# Nanobody design against an Aurunvirus thioredoxin domain-containing protein

The target is a thioredoxin domain-containing protein from Aurunvirus.

Target sequence: MTNSTQFKYRVVFFKQPTCVACETMKPIWVEVANKICEEYPHYNVGFGEWDVTSDDWEFCDKIECDGTPNFAVFDEEGILLGINTEGMLAAGQLKDFIITSIEK

Starting nanobody, numbered sequentially like the target: QVQLVETGGGLVQAGGSLRLSCAASGRISRIPVMAWFRQAPGTEREFVALIYRGGRAKYADSVKGRFVISRDNDKNMAYLQMNSLKSEDTAIYYCGAEVVVTPSSDVNEDVYDYWGQGTQVTVSS

In silico complex, binder last:
């Protein structure tokens, strides 16, 4: 069975097991995901996490992700719309990054 | 749309060197992966080298130590410096670009979205 569910946009949270800031970021990530689903349901945004050690940072090398936490936004086809390498973000900052990346 | 144009192919003596260039143009200014593959008559297209936008490179075992891939992200260029060329390096060399980002292995030709027309490299003994 193919997965036919399509998100218009996908946001990736880049993390790794040894990243203390990533642990702190998790509740913020969940909060922002919920807010975006409530406020922008028509964007149909998918939220996923990527352990950068799982592929020895190769996915990160493609998009210039340089640490954890980092965040990226992709369109439906997999084209990169935005990358944020600032590290920890407040909920408003993460939400603004995601929406700005989509609406550019 | 991304368009890829290879240049720099030609005839060269065994032991010699050649530098291939791949120029990318079009609406995509960011190209996650650029790669070189080659195909000799009667064979399947084979991986030669790739370079991620972040600068990490990978090579086929048959070219390690002899070929060097590099890229200029500001110019959307990739380069393949081929040294110590052997007759078995004779092939059409193709530049590929991955613009749809996947976590899949990039030594597989199927992950590349765009290809150039190829440039012939012929190594004579």
């Amino acid at each position: 069975m193919t997965n036919s569910t399509q998100f218009k946009y996908r946001v990736v949270f880049f993390k790794q097991p040894t990243c203390v800031a990533c642990e702190t970021m998790k509740p913020i990530w969940v909060e922002v995901a919920n807010k975006i689903c409530e406020e922008y349901p028509h964007y149909n945004v998918g939220f996923g996490e990527w352990d950068v050690t799982s592929d020895d940072w190769e996915f990160c090398d493609k998009i210039e992700c340089d640490g954890t936490p980092n965040f990226a936004v992709f369109d439906e086809e997999g084209i990169l719309l935005g990358i944020n390498t600032e590290g920890m973000l407040a909920a408003g900052q993460l939400k603004d990054f995601i929406i700005t990346s989509i609406e550019k | 749309q991304v368009q890829l144009v290879e240049t720099g192919g030609g005839l060269v003596q065994a032991g010699g060197s050649l530098r291939l260039s791949c120029a990318a143009s079009g609406r995509i200014s960011r190209i996650p992966v650029m790669a070189w593959f080659r195909q000799a008559p009667g064979t399947e297209r084979e991986f030669v080298a790739l370079i991620y936008r972040g600068g990490r490179a990978k090579y086929a075992d048959s070219v390690k130590g002899r070929f060097v891939i590099s890229r200029d992200n500001d110019k959307n260029m990739a380069y393949l410096q081929m040294n110590s060329l052997k007759s078995e390096d004779t092939a059409i060399y193709y530049c590929g670009a991955e613009v749809v980002v996947t976590p899949s292995s990039d030594v597989n030709e199927d992950v590349y979205d765009y290809w150039g027309q190829g440039t012939q490299v012929t190594v004579s003994s």

All structures and changes in binding described here are computed predictions, not measurements.

1. The first candidate makes the edit Val100Thr in the nanobody's CDR3, and predicted affinity rises. Valine only grazes the target loop formed by Glu77, Gly78 and Ile79, whereas threonine rests against Glu77 and Ile79. The two side chains are similar in size, so the hydroxyl may simply suit this partly polar spot better. The binder's Arg56 also gains packing against target Glu58. This candidate becomes the parent sequence.

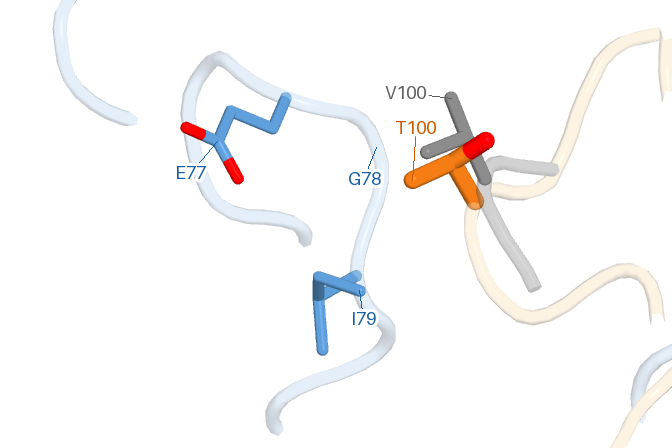
Val100Thr beside target Glu77, Gly78 and Ile79, with the old side chain gray, the new one orange and target residues blue. Only one of the repeated predictions is pictured each time, with dashes for its possible hydrogen bonds; the description keeps to bonds found in a majority of the models.

2. Pro32Gln in CDR1, Lys58His in CDR2 and Thr100Arg in CDR3 are together strongly disfavored by the calculation. No reliable complex is modelled. In the parent, Pro32 lies against target Lys62, Lys58 forms a salt bridge with target Glu58, and Thr100 meets Glu77 and Ile79. Histidine is shorter than lysine and mostly uncharged, and arginine is far larger than threonine, but the effects cannot be separated. The parent is kept.

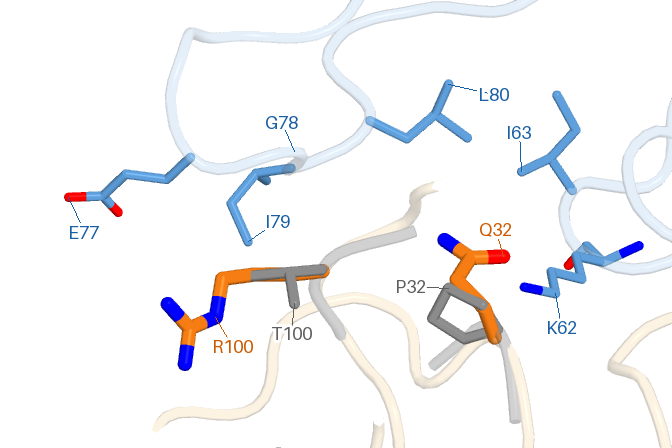
Thr100Arg and Pro32Gln with target Lys62, Ile63 and the stretch from Glu77 to Leu80.

3. With Arg53Lys and Arg56Ile, both in CDR2, predicted affinity falls sharply. The nanobody no longer has a dependable placement. The parent's Arg53 pairs with target Glu64, while Arg56 bridges to target Asp56, Glu58 and Asp61 and hydrogen-bonds to the Asp56 backbone. Isoleucine can make none of these polar interactions, which is a plausible cause, though the lysine may contribute. Neither edit is retained.

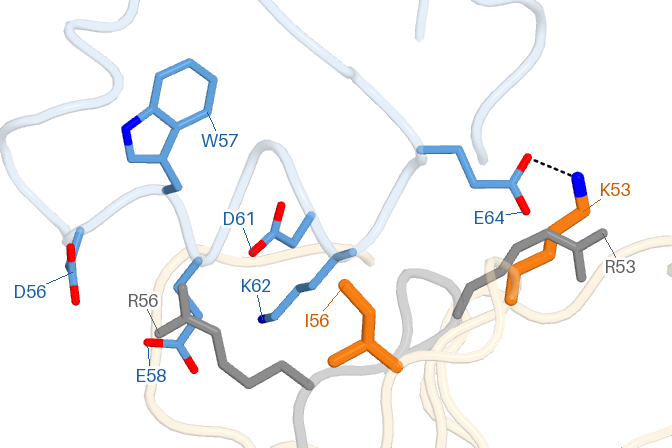
Arg56Ile and Arg53Lys near target Asp56, Glu58, Asp61 and Glu64.

4. Thr100Leu alone is predicted to be highly deleterious. Threonine's fit against target Glu77 and Ile79 gives way to a model with no trustworthy binding arrangement. Since the smaller valine is accommodated here, hydrophobicity alone is an unlikely explanation; the site probably lacks room for leucine's length and shape. Thr100 stays.

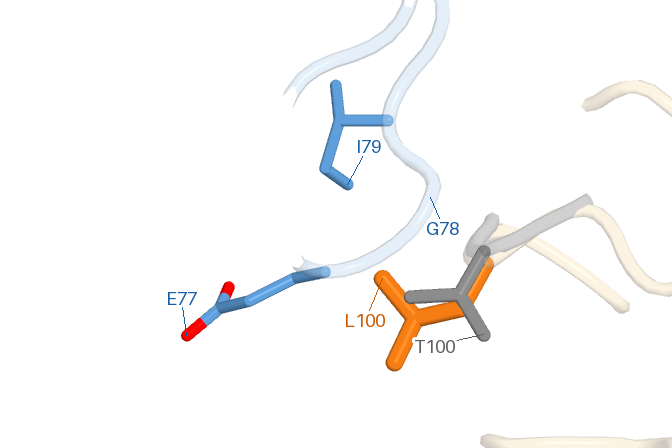
Thr100Leu next to target Glu77, Gly78 and Ile79.

5. Pairing Arg56Lys with Thr100Ile lowers predicted affinity greatly. The complex is too uncertain for new contacts to be read. Lysine retains the charge facing the target's acidic patch but has fewer hydrogen-bond donors than arginine. Isoleucine branches like threonine yet adds bulk beside target Glu77 and Ile79, consistent with a tight site. Either edit could be responsible, and both are dropped.

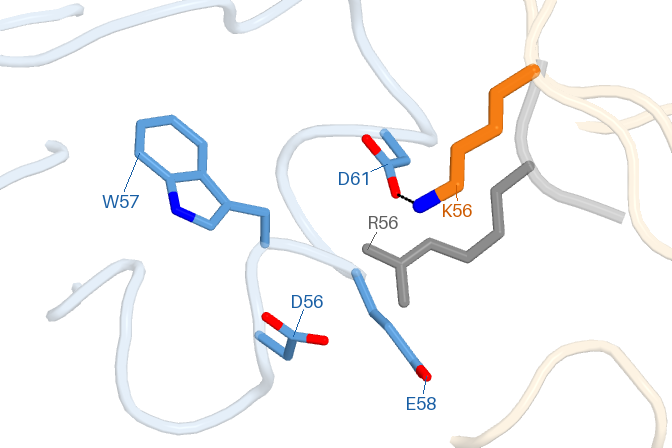
Arg56Lys with target Asp56, Trp57, Glu58 and Asp61.

6. Arg56Lys by itself is disfavored by the calculation. Lysine keeps the salt bridge and backbone hydrogen bond to target Asp56 and still lies against Asp61. It loses the salt bridges to Glu58 and Asp61 and the packing on Glu58. Arginine's broad guanidinium group appears better able to span neighboring carboxylates. The milder penalty also suggests that Thr100Ile contributed in candidate 5. The parent keeps Arg56.

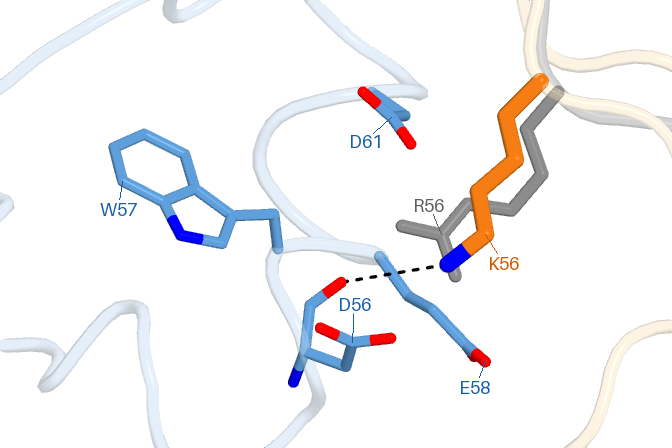
Arg56Lys facing the target segment that includes Asp56, Glu58 and Asp61.

7. The combination of Arg30Tyr in CDR1 and Gly54Lys in CDR2 is predicted to be beneficial. Tyr30 preserves the hydrogen bond to the target's Ile63 backbone, replaces the Glu64 salt bridge with a hydrogen bond, and packs against Ile63 and Leu80. Lys54 keeps glycine's backbone bond to target Asp61 and adds side-chain packing there. Binder Arg53 gains a backbone bond to Asp61, while Val101 loses contact with target Lys62 and Pro103 with target Trp50. Added packing may explain the gain, though neither edit is isolated. Both enter the parent sequence.

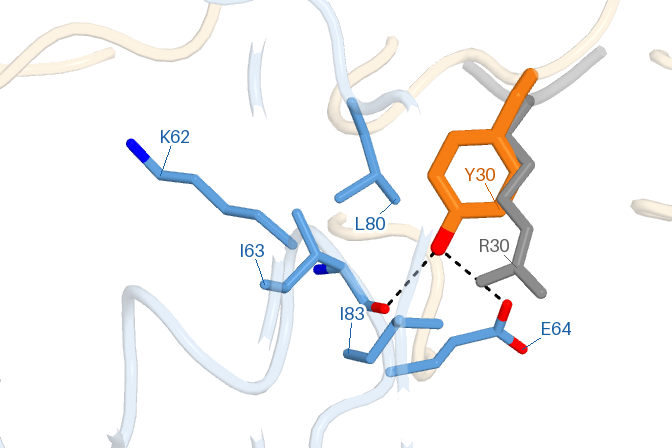
Arg30Tyr among target Lys62, Ile63, Glu64, Leu80 and Ile83.

8. Predicted affinity drops steeply for Lys54Ser in CDR2 with Val101Glu and Asp106Tyr in CDR3. No convincing complex emerges. The parent's Val101 sits against target Phe59 and Phe74, with its backbone bonded to Gly78, and a carboxylate would probably be costly in that hydrophobic setting. Tyrosine also removes the charge that pairs Asp106 with target Lys62, and serine shortens the side chain lying on Asp61. The parent is unchanged.

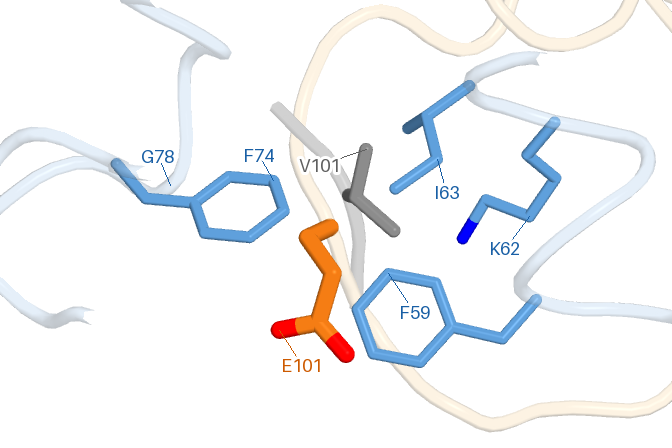
Val101Glu with target Phe59, Lys62, Ile63, Phe74 and Gly78.

9. The calculation favors the CDR3 edits Pro103Tyr, Val111Ser and Asp113Asn. Proline has no persistent contact in the parent, whereas Tyr103 reaches target Trp50 and Phe59. Positions 111 and 113 make no lasting contact before or after. Meanwhile, binder Arg56 loses its salt bridges to target Asp56 and Glu58, and Glu98 loses its bridge to Lys62. Aromatic packing could outweigh these losses, but the other edits might act through loop shape or charge. All three are carried forward.

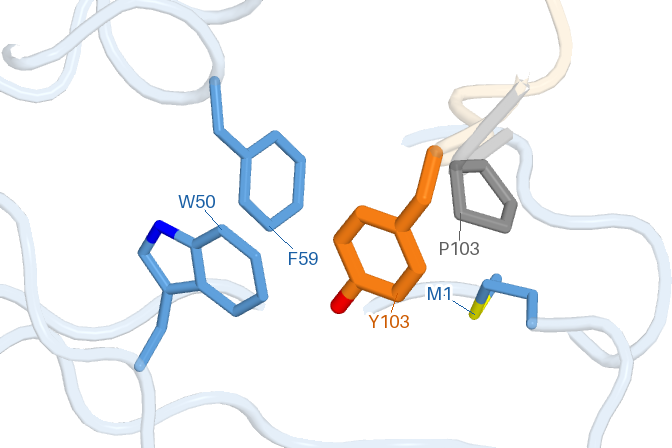
Pro103Tyr near target Met1, Trp50 and Phe59.

10. Ile28Val, in CDR1, is predicted to be deleterious. Isoleucine just brushes target Ile79, and the shorter valine makes no regular contact. Nearby, binder Tyr30 loses its hydrogen bond to target Glu64. The extra methyl group may therefore help position CDR1 as well as reach the target. Ile28 remains.

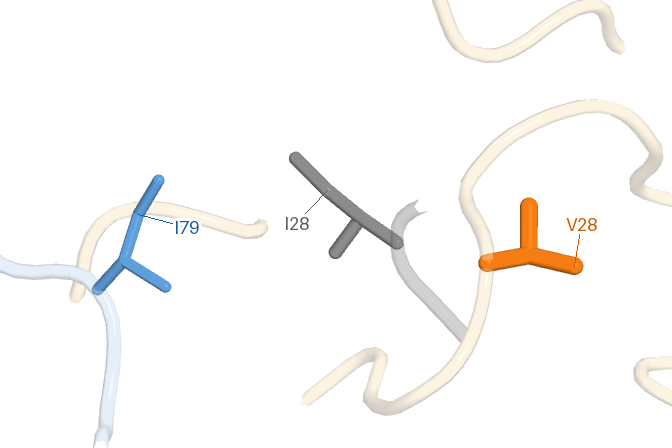
Ile28Val beside target Ile79.

11. A candidate with Pro32Asp in CDR1 and Tyr52Lys and Arg56Lys in CDR2 is heavily disfavored by the calculation. Its placement on the target is unreliable. In the parent, Pro32 contacts target Lys62, and Tyr52 lies across Glu58, Asp61 and Lys62 while hydrogen-bonding to Glu58. The new charges look complementary, but probably cannot replace the fit of those rings, and Arg56Lys already carries a predicted cost alone. None is adopted.

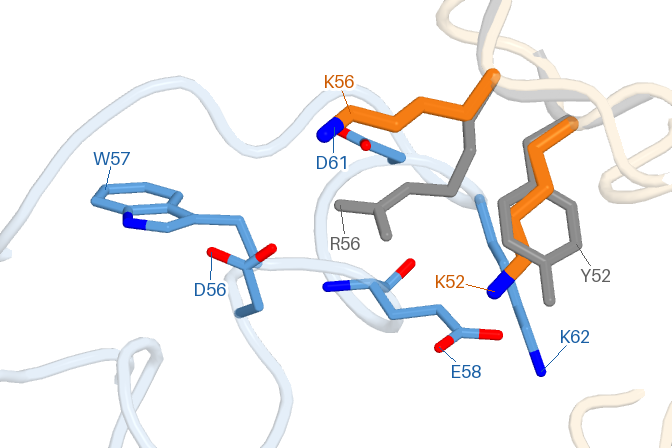
Tyr52Lys and Arg56Lys laid onto the earlier design's pose, with target Asp56, Glu58, Asp61 and Lys62.

12. Pro32Ser, Arg53Lys and Tyr103Lys, spread across the three CDRs, bring a large fall in predicted affinity. Ser32 still packs against target Lys62. Lys53 keeps the backbone bond to Asp61 and the packing on Glu64, but not the Glu64 salt bridge. Lys103 leaves Trp50 and Phe59 and only skims the like-charged Lys62. Binder Tyr30 also loses its bond to Glu64, so a weaker hold on that residue may matter. New hydrogen bonds from Tyr30 and Lys54 to the target backbone, and a restored bridge from Arg56 to target Asp56, evidently do not compensate. The parent stands.

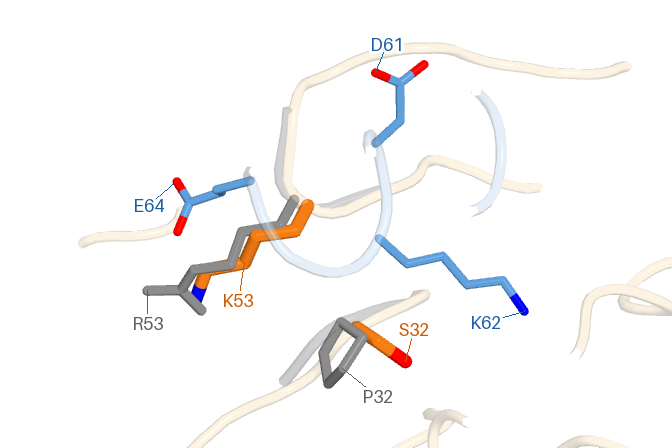
Arg53Lys and Pro32Ser with target Asp61, Lys62 and Glu64.

13. Predicted affinity falls with Thr102Pro and Tyr103Trp in CDR3. Tryptophan contacts target Trp50 and Phe59 just as tyrosine does. Proline, however, loses the hydrogen bond from Thr102's backbone to target Lys62 and makes only glancing contact. Its ring restricts the backbone and may distort the loop, although a cost from the bulkier tryptophan cannot be excluded. Both edits are set aside.

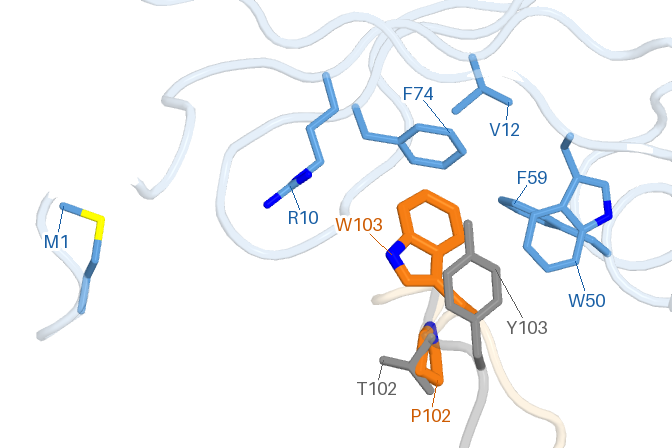
Tyr103Trp and Thr102Pro near target residues including Trp50, Phe59 and Phe74.

14. Glu98Leu, Tyr103Ser and Asn108Glu, all in CDR3, are favored by the calculation. Leu98 gives up glutamate's faint contact with target Lys62, Ser103 gives up the packing on Trp50 and Phe59, and position 108 has no sustained contact with either side chain. Binder Thr100 also loses packing against target Gly78. These contacts do not explain the gain, but they indicate that an aromatic at position 103 is dispensable. This candidate becomes the parent sequence.

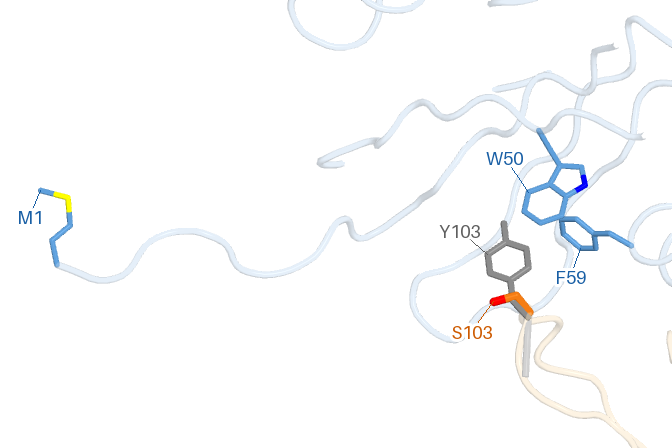
Tyr103Ser with target Met1, Trp50 and Phe59.

15. Lys58Phe in CDR2 with Val99Glu in CDR3 is predicted to be severely deleterious. The model finds no credible binding arrangement. Phenylalanine cannot form the salt bridge that Lys58 makes with target Glu58. Glutamate puts a charge where Val99 rests on target Ile79, in a loop that also contains the acidic Glu77. Either mismatch could be enough, and the parent is retained.

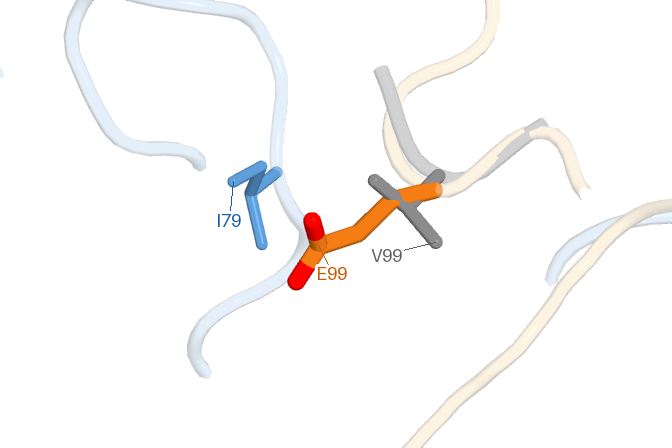
Val99Glu laid onto the earlier design's pose, beside target Ile79.

16. Tyr52Asp in CDR2 with Val101Ile and Asp106Asn in CDR3 reduces predicted affinity markedly. The complex again cannot be modelled with confidence. Aspartate replaces the ring lying on target Glu58, Asp61 and Lys62 with a charge likely to repel the two acids. Isoleucine may crowd valine's site against Phe59, Ile63 and Phe74, and asparagine removes the charge paired with Lys62. Their shares are unresolved, and none is kept.

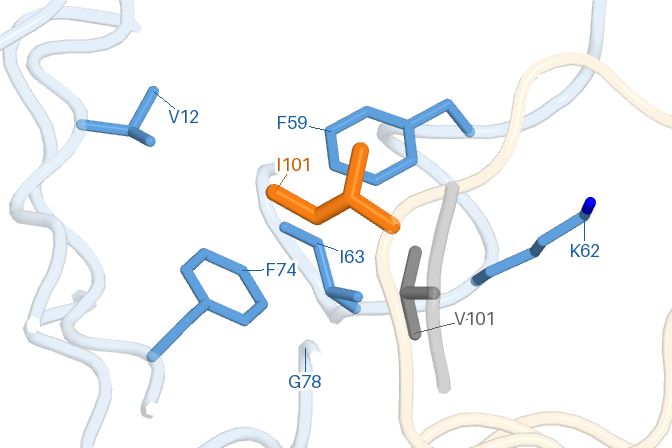
Val101Ile among target Val12, Phe59, Lys62, Ile63, Phe74 and Gly78.

The best design overall is candidate 14, which has a confidently modelled interface and far better predicted binding than the start. It carries Arg30Tyr, Gly54Lys, Glu98Leu, Val100Thr, Pro103Ser, Asn108Glu, Val111Ser and Asp113Asn.

Final sequence: QVQLVETGGGLVQAGGSLRLSCAASGRISYIPVMAWFRQAPGTEREFVALIYRKGRAKYADSVKGRFVISRDNDKNMAYLQMNSLKSEDTAIYYCGALVTVTSSSDVEEDSYNYWGQGTQVTVSS

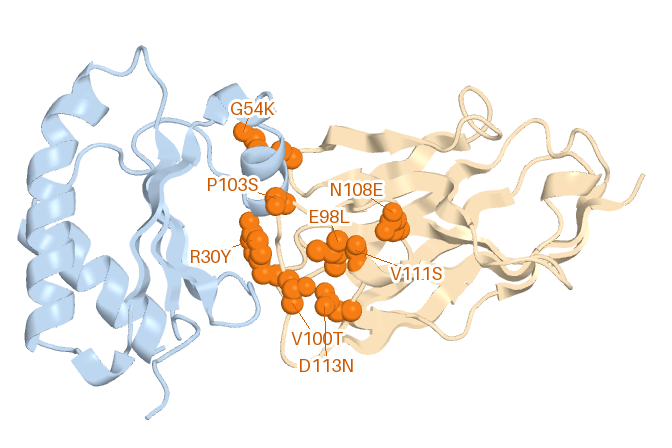
The whole final complex, with the target pale blue, the binder pale orange and side chains that differ from the start as orange spheres.

Against this target, the predictions favor a positively charged CDR2 along the acidic surface of Asp56, Glu58, Asp61 and Glu64. Arginine is preferred to lysine at binder position 56. Arg53 pairs with target Glu64 and Lys58 with target Glu58, while Lys54 and the ring of Tyr52 supply packing. Target Lys62 is met by the binder's Pro32, Val33, Tyr52 and negatively charged Asp106. In CDR1, the favored design has Tyr30 for both packing and hydrogen bonding around target Ile63, Glu64 and Leu80, and keeps isoleucine at position 28.

In CDR3, the predictions favor compact side chains: Val99 against target Ile79, Thr100 against Glu77, and Val101 against Phe59, Ile63 and Phe74, with its backbone bonded to Gly78. Position 103 needs no aromatic contact. Single edits argue against leucine at 100, lysine at 56 and valine at 28. Combined edits argue, less certainly, against acidic residues at 99 or 101, proline at 102, replacing Tyr52, and removing the charges at 58 or 106.